Student: The target is an HD domain-containing protein from Alteromonadaceae, and the binder is a 68-residue minibinder.

Target sequence: MQALLVEDDYVSSAALFTARKYALAGHLRRHNGATFIHHPRELAVLLSKLPHNREMLAAAWLTRSMQDDYADSDEVEMCFGQKVADMVSAMRSFNLPDSGAPETLAQTNFPAIQAAPALLQTMALADMFVLAQTVTEFESGMLPGFSQWLARHLPLFPQASSALIQMVERWLVNQPASPVALHQVS

Starting design: GVSAQQLMDRVELALETAFDVGVSAERAARFVSDFLENYEEDIKQFSDDEKEELRDLIEERLEEIANQ

Predicted structure:
């Protein structure tokens, strides 16, 4: 029983697929020192603590492979099915930021996120919250602007998991943010 | 081609991920074996010491996975 669960774990297959893509590409660390695989790993971990399904967790692992062009939607569909391929394609269309830089944050496709089903809104917000860890650790000079940006846009995730929204609100209260950001979270 | 250190770094990423997600040591061994097929020609050019370092890294990581 236990061995079948480990060997048949759909999510583990997505993780190994992702690790293989990054390893074959030789892109192990961003110039700021953060590992590329850190983000999809932390996203999958965060989502596993929220209401989820196996497709959501698999998509979490796969999202950055398509965003970074190491896999395409046909390959993802073949390996993981249409549902996961559709999720990963939707996530790519959101243009989620990979740094706290203002020009990167400005590219975020909030209209697409707002039009998406609840599960995808949860995934997008979770992705931004994982980015908060990266900004805190590797881009701390950008943290005040990032936290203000996140606080301003948090109301645009009305269907995201309430547990996740509360985590983000609690995090924002603890940031050295502008008075505008503090009012929006309280 | 890749150097031995570059390949070891790539293998380490792959096996750390296998550890993190809790796959069996048998599955991780098959995964890394399949991965290394992409580097057969590069590995032929490694010194005996470099080949041993690669084997030692893989064995160490697979043992960690098996003991998880």
């Amino acid at each position: 029983m236990q061995a079948l669960l480990v060997e048949d774990d759909y999510v583990s297959s997505a993780a190994l697929f992702t690790a293989r893509k990054y390893a074959l590409a030789g892109h192990l660390r961003r110039h700021n020192g953060a590992t590329f695989i850190h983000h999809p790993r932390e996203l999958a971990v965060l989502l596993s603590k929220l209401p989820h399904n196996r497709e959501m967790l698999a998509a979490a692992w796969l999202t950055r492979s398509m965003q970074d062009d190491y896999a395409d939607s046909d390959e993802v569909e073949m390996c993981f099915g249409q549902k996961v391929a559709d999720m990963v394609s939707a996530m790519r269309s959101f243009n989620l930021p990979d740094s706290g830089a203002p020009e990167t944050l400005a590219q975020t496709n909030f209209p697409a996120i707002q039009a998406a089903p609840a599960l995808l809104q949860t995934m997008a917000l979770a992705d931004m919250f994982v980015l908060a860890q990266t900004v805190t650790e590797f881009e701390s000079g950008m943290l005040p602007g990032f936290s203000q940006w996140l606080a301003r846009h948090l109301p645009l995730f009305p269907q995201a998991s309430s547990a996740l929204i509360q985590m983000v609100e609690r995090w924002l209260v603890n940031q050295p943010a502008s008075p505008v950001a503090l009012h929006q979270v309280s | 081609g890749v150097s031995a250190q570059q390949l070891m770094d790539r293998v380490e990423l792959a096996l750390e991920t296998a550890f993190d997600v809790g796959v069996s040591a048998e599955r991780a061994a098959r995964f890394v074996s399949d991965f290394l097929e992409n580097y057969e020609e590069d590995i032929k050019q490694f010194s005996d010491d470099e080949k041993e370092e690669l084997r030692d890294l893989i064995e160490e990581r697979l043992e960690e996975i098996a003991n998880q």

Where is the binding site?

Tutor: It is a mostly helical surface of the target, running from D9 to the loop residues G26 and L28 and taking in I37, R41 and W61. The binder meets it with helices 1 and 2. All structures and binding outcomes here are computed predictions, not measurements.

Student: What does the first step, L13I+F31Y, do?

Tutor: It comes out far behind the start in the prediction. On binder helix 1, L13 nestles against target Y22, A23, L28 and I37, whereas I13 only grazes L28. On helix 2, Y31 keeps the contacts with target L16 and R20 and adds hydrogen bonds to their backbone. Binder D20 also loses its packing against target R41. Isoleucine branches nearer the backbone and may fit leucine's niche poorly, though the two substitutions aren't separated.

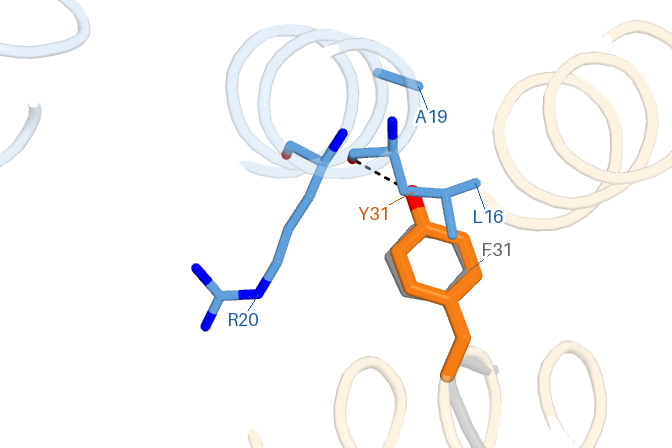
Binder F31Y beside target L16, A19 and R20, with the old side chain gray, the new one orange and target residues blue. Each close-up shows one of several predicted models, with close polar atoms joined by dashes; the description keeps to bonds found in a majority of the models.

Student: And S24A+R27K, again from the start?

Tutor: That is expected to hurt. Binder loop position 24 has no steady target contact either way. On helix 2, R27 hydrogen-bonds to target S13, while K27 keeps that bond, adds one to S12 and forms a salt bridge with D9. These contacts don't explain the setback.

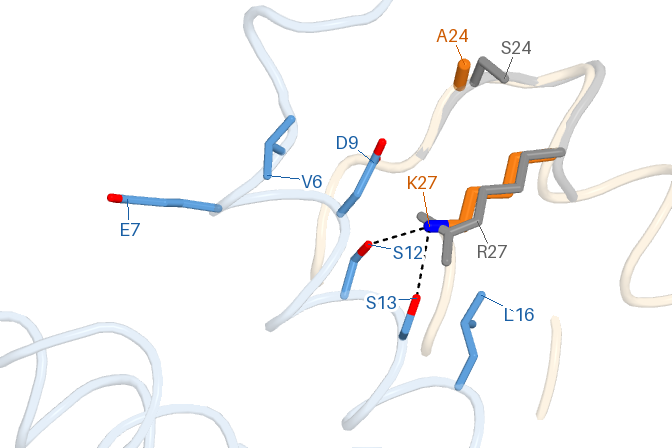
Binder R27K and S24A, with target D9, S12, S13 and L16.

Student: How about F31L+F35Q?

Tutor: It is predicted to impair binding greatly. Binder F31 lies against target L16 and R20, and F35, a helical turn along, against A23 and L24. The variant cannot be placed reliably, so its contacts are unknown. Removing both rings plausibly leaves too little to cover this largely nonpolar patch.

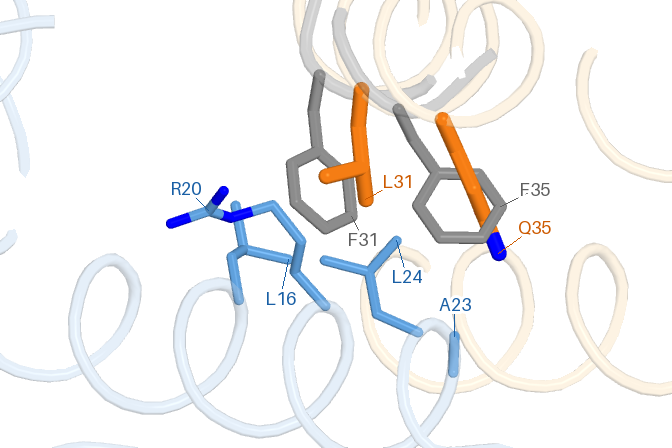
Binder F31L and F35Q, with target L16, R20, A23 and L24.

Student: What happens with D9V+R27N?

Tutor: This pair falls far behind in the prediction, with no trustworthy placement. Originally, the binder's D9 on helix 1 just brushes target L28, and its R27 bonds to target S13. Valine removes a charge and asparagine is shorter than arginine, but the cause stays unclear.

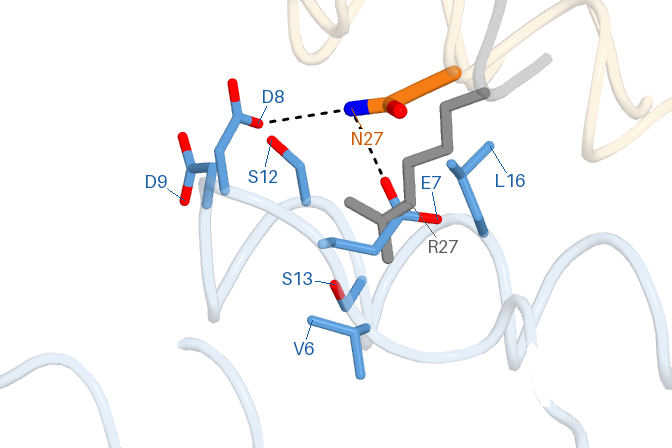
Binder R27N, with target D8, D9, S12 and S13.

Student: And V23W+D34L?

Tutor: It is expected to hurt badly. Binder V23, in the loop, lightly touches target S12 and L16, while D34 on helix 2 has no lasting contact. The variant's position is uncertain, so crowding by the bulky tryptophan is only a guess.

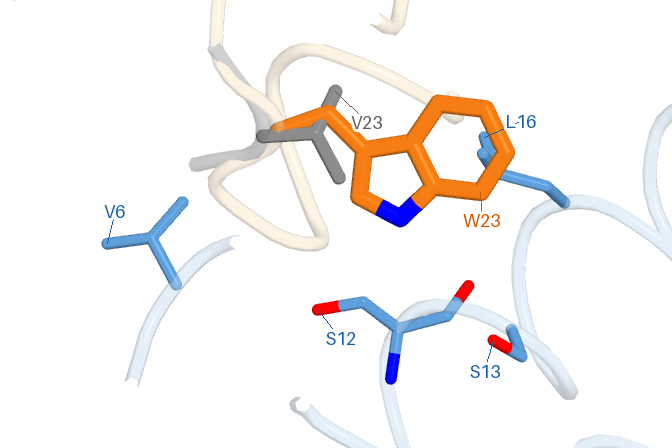
Binder V23W laid onto the earlier design's pose, with target V6, S12, S13 and L16.

Student: What about S24F+R27S?

Tutor: The prediction puts it far behind, without a dependable binding arrangement. The binder gains a large ring at a loop position that had no steady contact, and gives up the arginine that reached target S13. Either or both could matter.

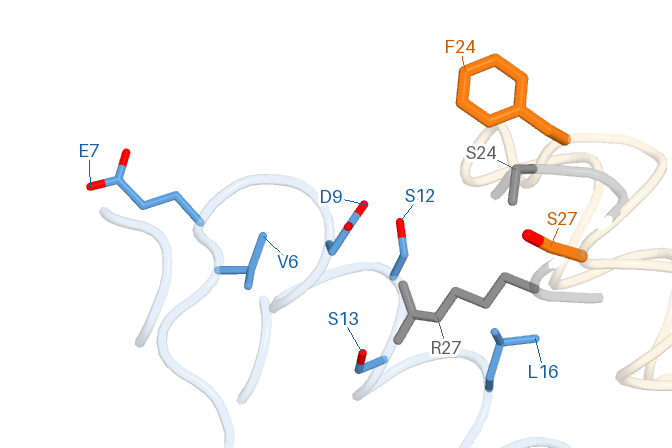
Binder R27S and S24F, with target D9, S12, S13 and L16.

Student: How does V21T+F31N fare?

Tutor: It is predicted to impair binding severely, and its docking is unresolved. Binder V21 on helix 1 sits against target S12, A15 and W61, and F31 covers target L16 and R20. Both substitutions put polar groups where nonpolar ones were packed, which may make burial more costly.

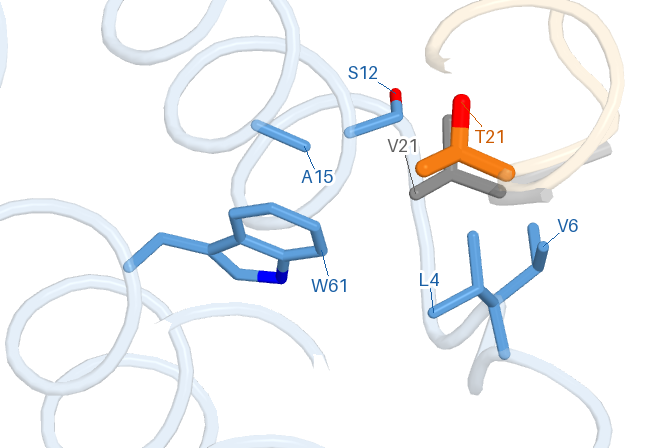
Binder V21T, with target S12, A15 and W61.

Student: And R10A+F35Y?

Tutor: That also comes out far behind in the prediction, too uncertainly placed to read new contacts. Binder R10 on helix 1 stretches along target A23, G26 and L28, a reach alanine lacks. Tyrosine adds a hydroxyl to the ring that meets target A23 and L24. Their effects can't be told apart.

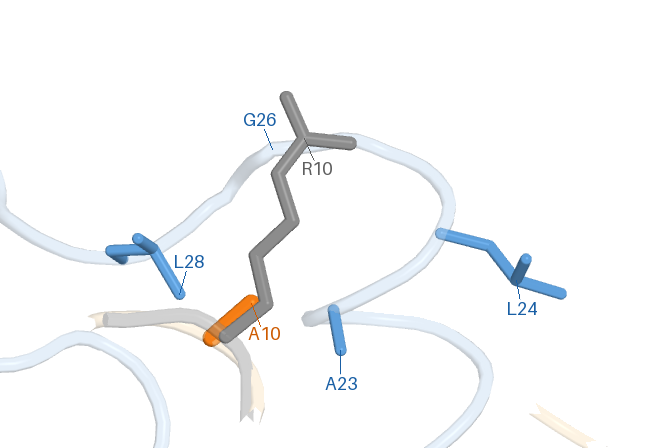
Binder R10A, with target A23, L24, G26 and L28.

Student: What does R10V+F31W give?

Tutor: It is expected to hurt greatly, and again no reliable complex emerges. Valine may be too short to follow arginine toward target G26 and L28, and tryptophan may be too large beside target L16 and R20. The start remains the best design so far.

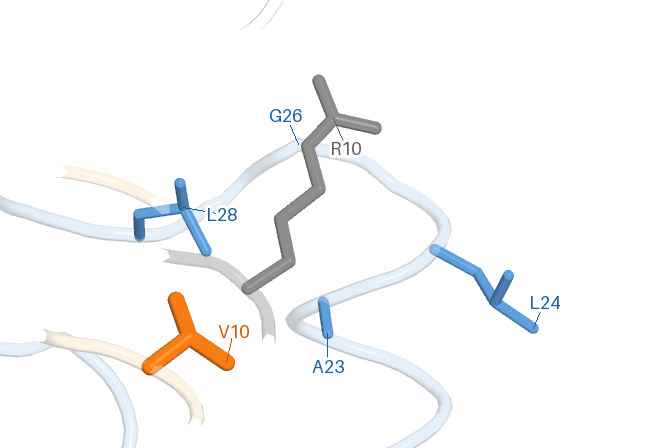
Binder R10V, with target A23, L24, G26 and L28.

Student: How about N38Y+Y39F?

Tutor: This step is predicted to improve binding, and both substitutions are carried forward. These helix 2 positions touch target L24 before and after, but a ring at 38 may cover that leucine better. Elsewhere, binder R10 gains hydrogen bonds to the backbone of target A23 and L24, while binder D20 loses its packing against target R41.

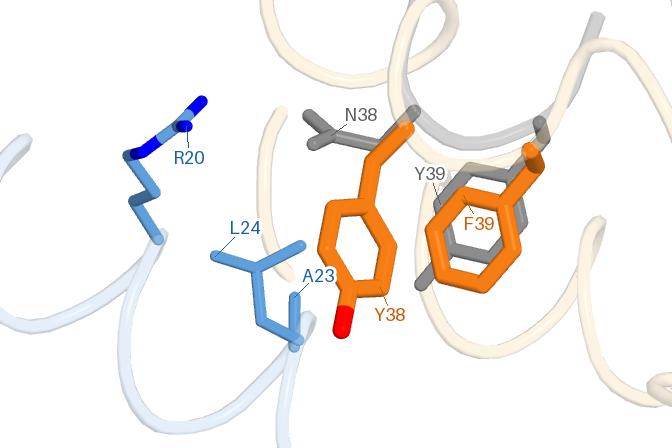
Binder N38Y and Y39F, with target R20, A23 and L24.

Student: And A14L+E16S on that design?

Tutor: It comes out ahead in the prediction and becomes the best design so far. On helix 1, binder A14 hardly reaches target A19, whereas L14 rests against A19 and A23. Binder position 16 has no steady contact either way, and F39 loses its packing against target L24. Leucine plausibly fills space over the small target alanines, although E16S may contribute too.

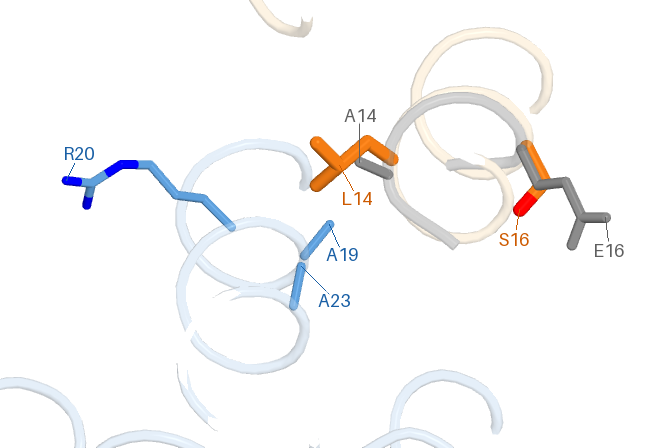
Binder A14L and E16S, with target A19, R20 and A23.

Student: What about E37K+K51L?

Tutor: Predicted binding is about unchanged, so neither is kept. Binder positions 37, on helix 2, and 51, on helix 3, have no lasting target contact before or after, which fits that result.

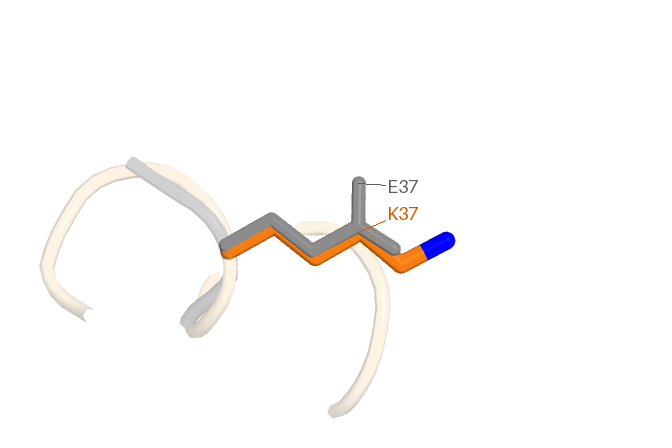
Binder E37K, with no target residue close enough to be drawn.

Student: What happens with R27S+F31H?

Tutor: It comes out about level in the prediction and isn't adopted. In the best design so far, binder R27 forms a salt bridge with target D9 and hydrogen bonds with S12 and S13. S27 bonds to target D8 instead. H31 also bonds to D8, retaining target L16 but not R20. Binder T17 and V23 gain contact with target L16, while binder R10 loses target L28 and binder L14 loses target A23. The gains may offset the losses, so neither R27 nor F31 appears indispensable here.

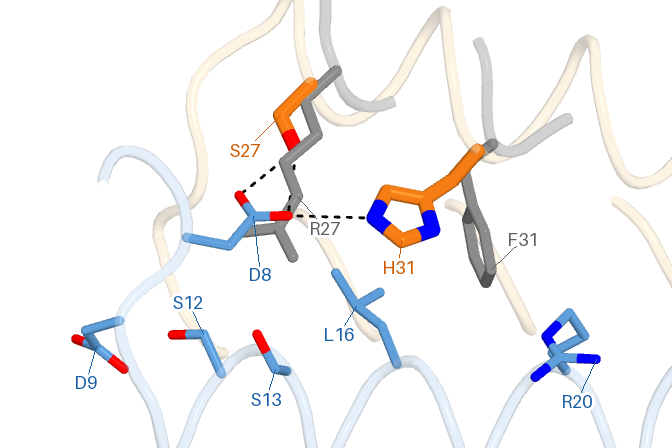
Binder R27S and F31H, with target D8, D9, S12, S13, L16 and R20.

Student: And R10W+L14Q?

Tutor: That is predicted to impair binding greatly, and it is dropped. Binder W10 lies against target A23, G26 and L28 but lacks arginine's backbone hydrogen bonds. Q14 still meets target A19 and A23, and adds packing and a hydrogen bond with R20. Binder F31 and F35 also gain contacts with target R20, and V21 with target A15, yet binder Y38 loses its hydrogen bond to R20 and its contact with L24. The new contacts apparently fail to replace those made by R10 and Y38, and burying a polar glutamine may add a cost.

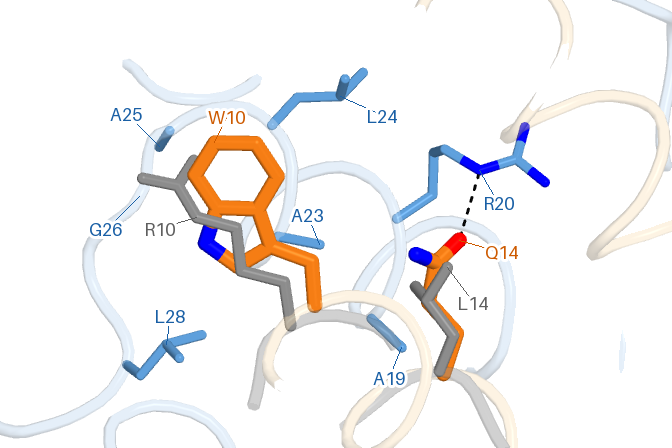
Binder R10W and L14Q, with target A19, R20, A23, L24, G26 and L28.

Student: How does F39Y+E50D fare?

Tutor: It is expected to make little difference and isn't kept. Binder F39 skims target L24, Y39 skims A23 and L24, and position 50 on helix 3 has no steady contact. Binder R10 loses its bonds to the target backbone, so those alone seem not to be decisive. Restoring Y39 with so little effect also hints that N38Y mattered more in its pair.

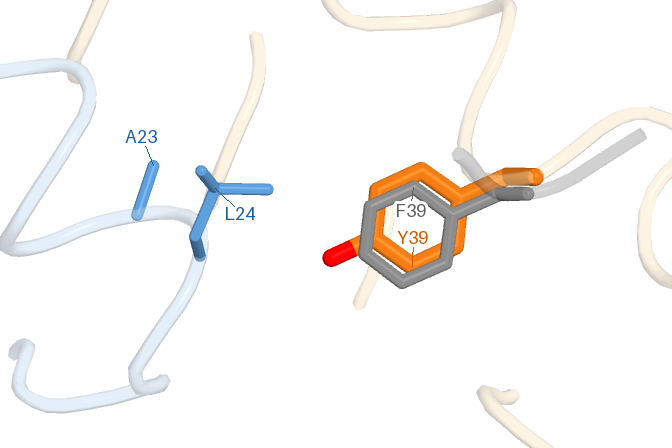
Binder F39Y, with target A23 and L24.

Student: Which design is best overall?

Tutor: The one carrying A14L+E16S+N38Y+Y39F. It comes out far ahead of the start in the prediction, with a confidently modelled interface.

Final design: GVSAQQLMDRVELLLSTAFDVGVSAERAARFVSDFLEYFEEDIKQFSDDEKEELRDLIEERLEEIANQ

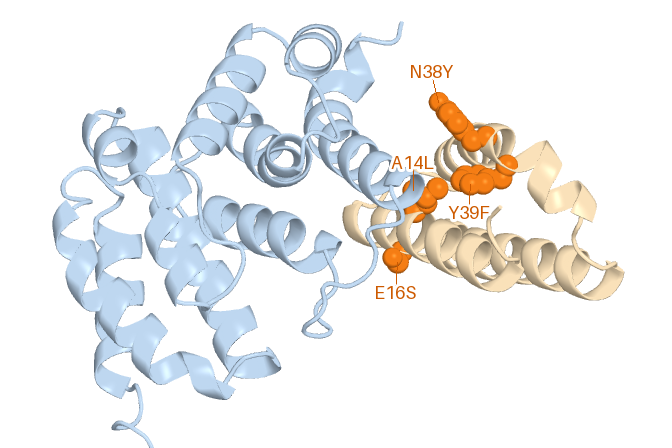
The whole final complex, with the target pale blue, the binder pale orange and side chains that differ from the start as orange spheres.

Student: So what does this target want from a binder?

Tutor: The predictions favor a nonpolar core with polar contacts around it. On binder helix 1, that means leucine at 13 for target Y22, A23, L28 and I37, leucine at 14 over target A19 and A23, and compact T17 and V21 beside target W61. On helix 2, they favor rings: F31 against target L16 and R20, F35 against A23 and L24, and Y38 covering L24 while bonding to R20.

Around these, binder R10 reaches target A23, L24 and L28, binder D20 pairs with target R41, and binder R27 with target D9, although S27 with H31 is a comparable alternative.

The predictions discourage replacing R10, putting isoleucine at 13, removing the rings at 31 and 35 together, or adding bulky rings at binder loop positions 23 and 24. Each warning comes from paired substitutions, so the blame on any single residue remains an inference.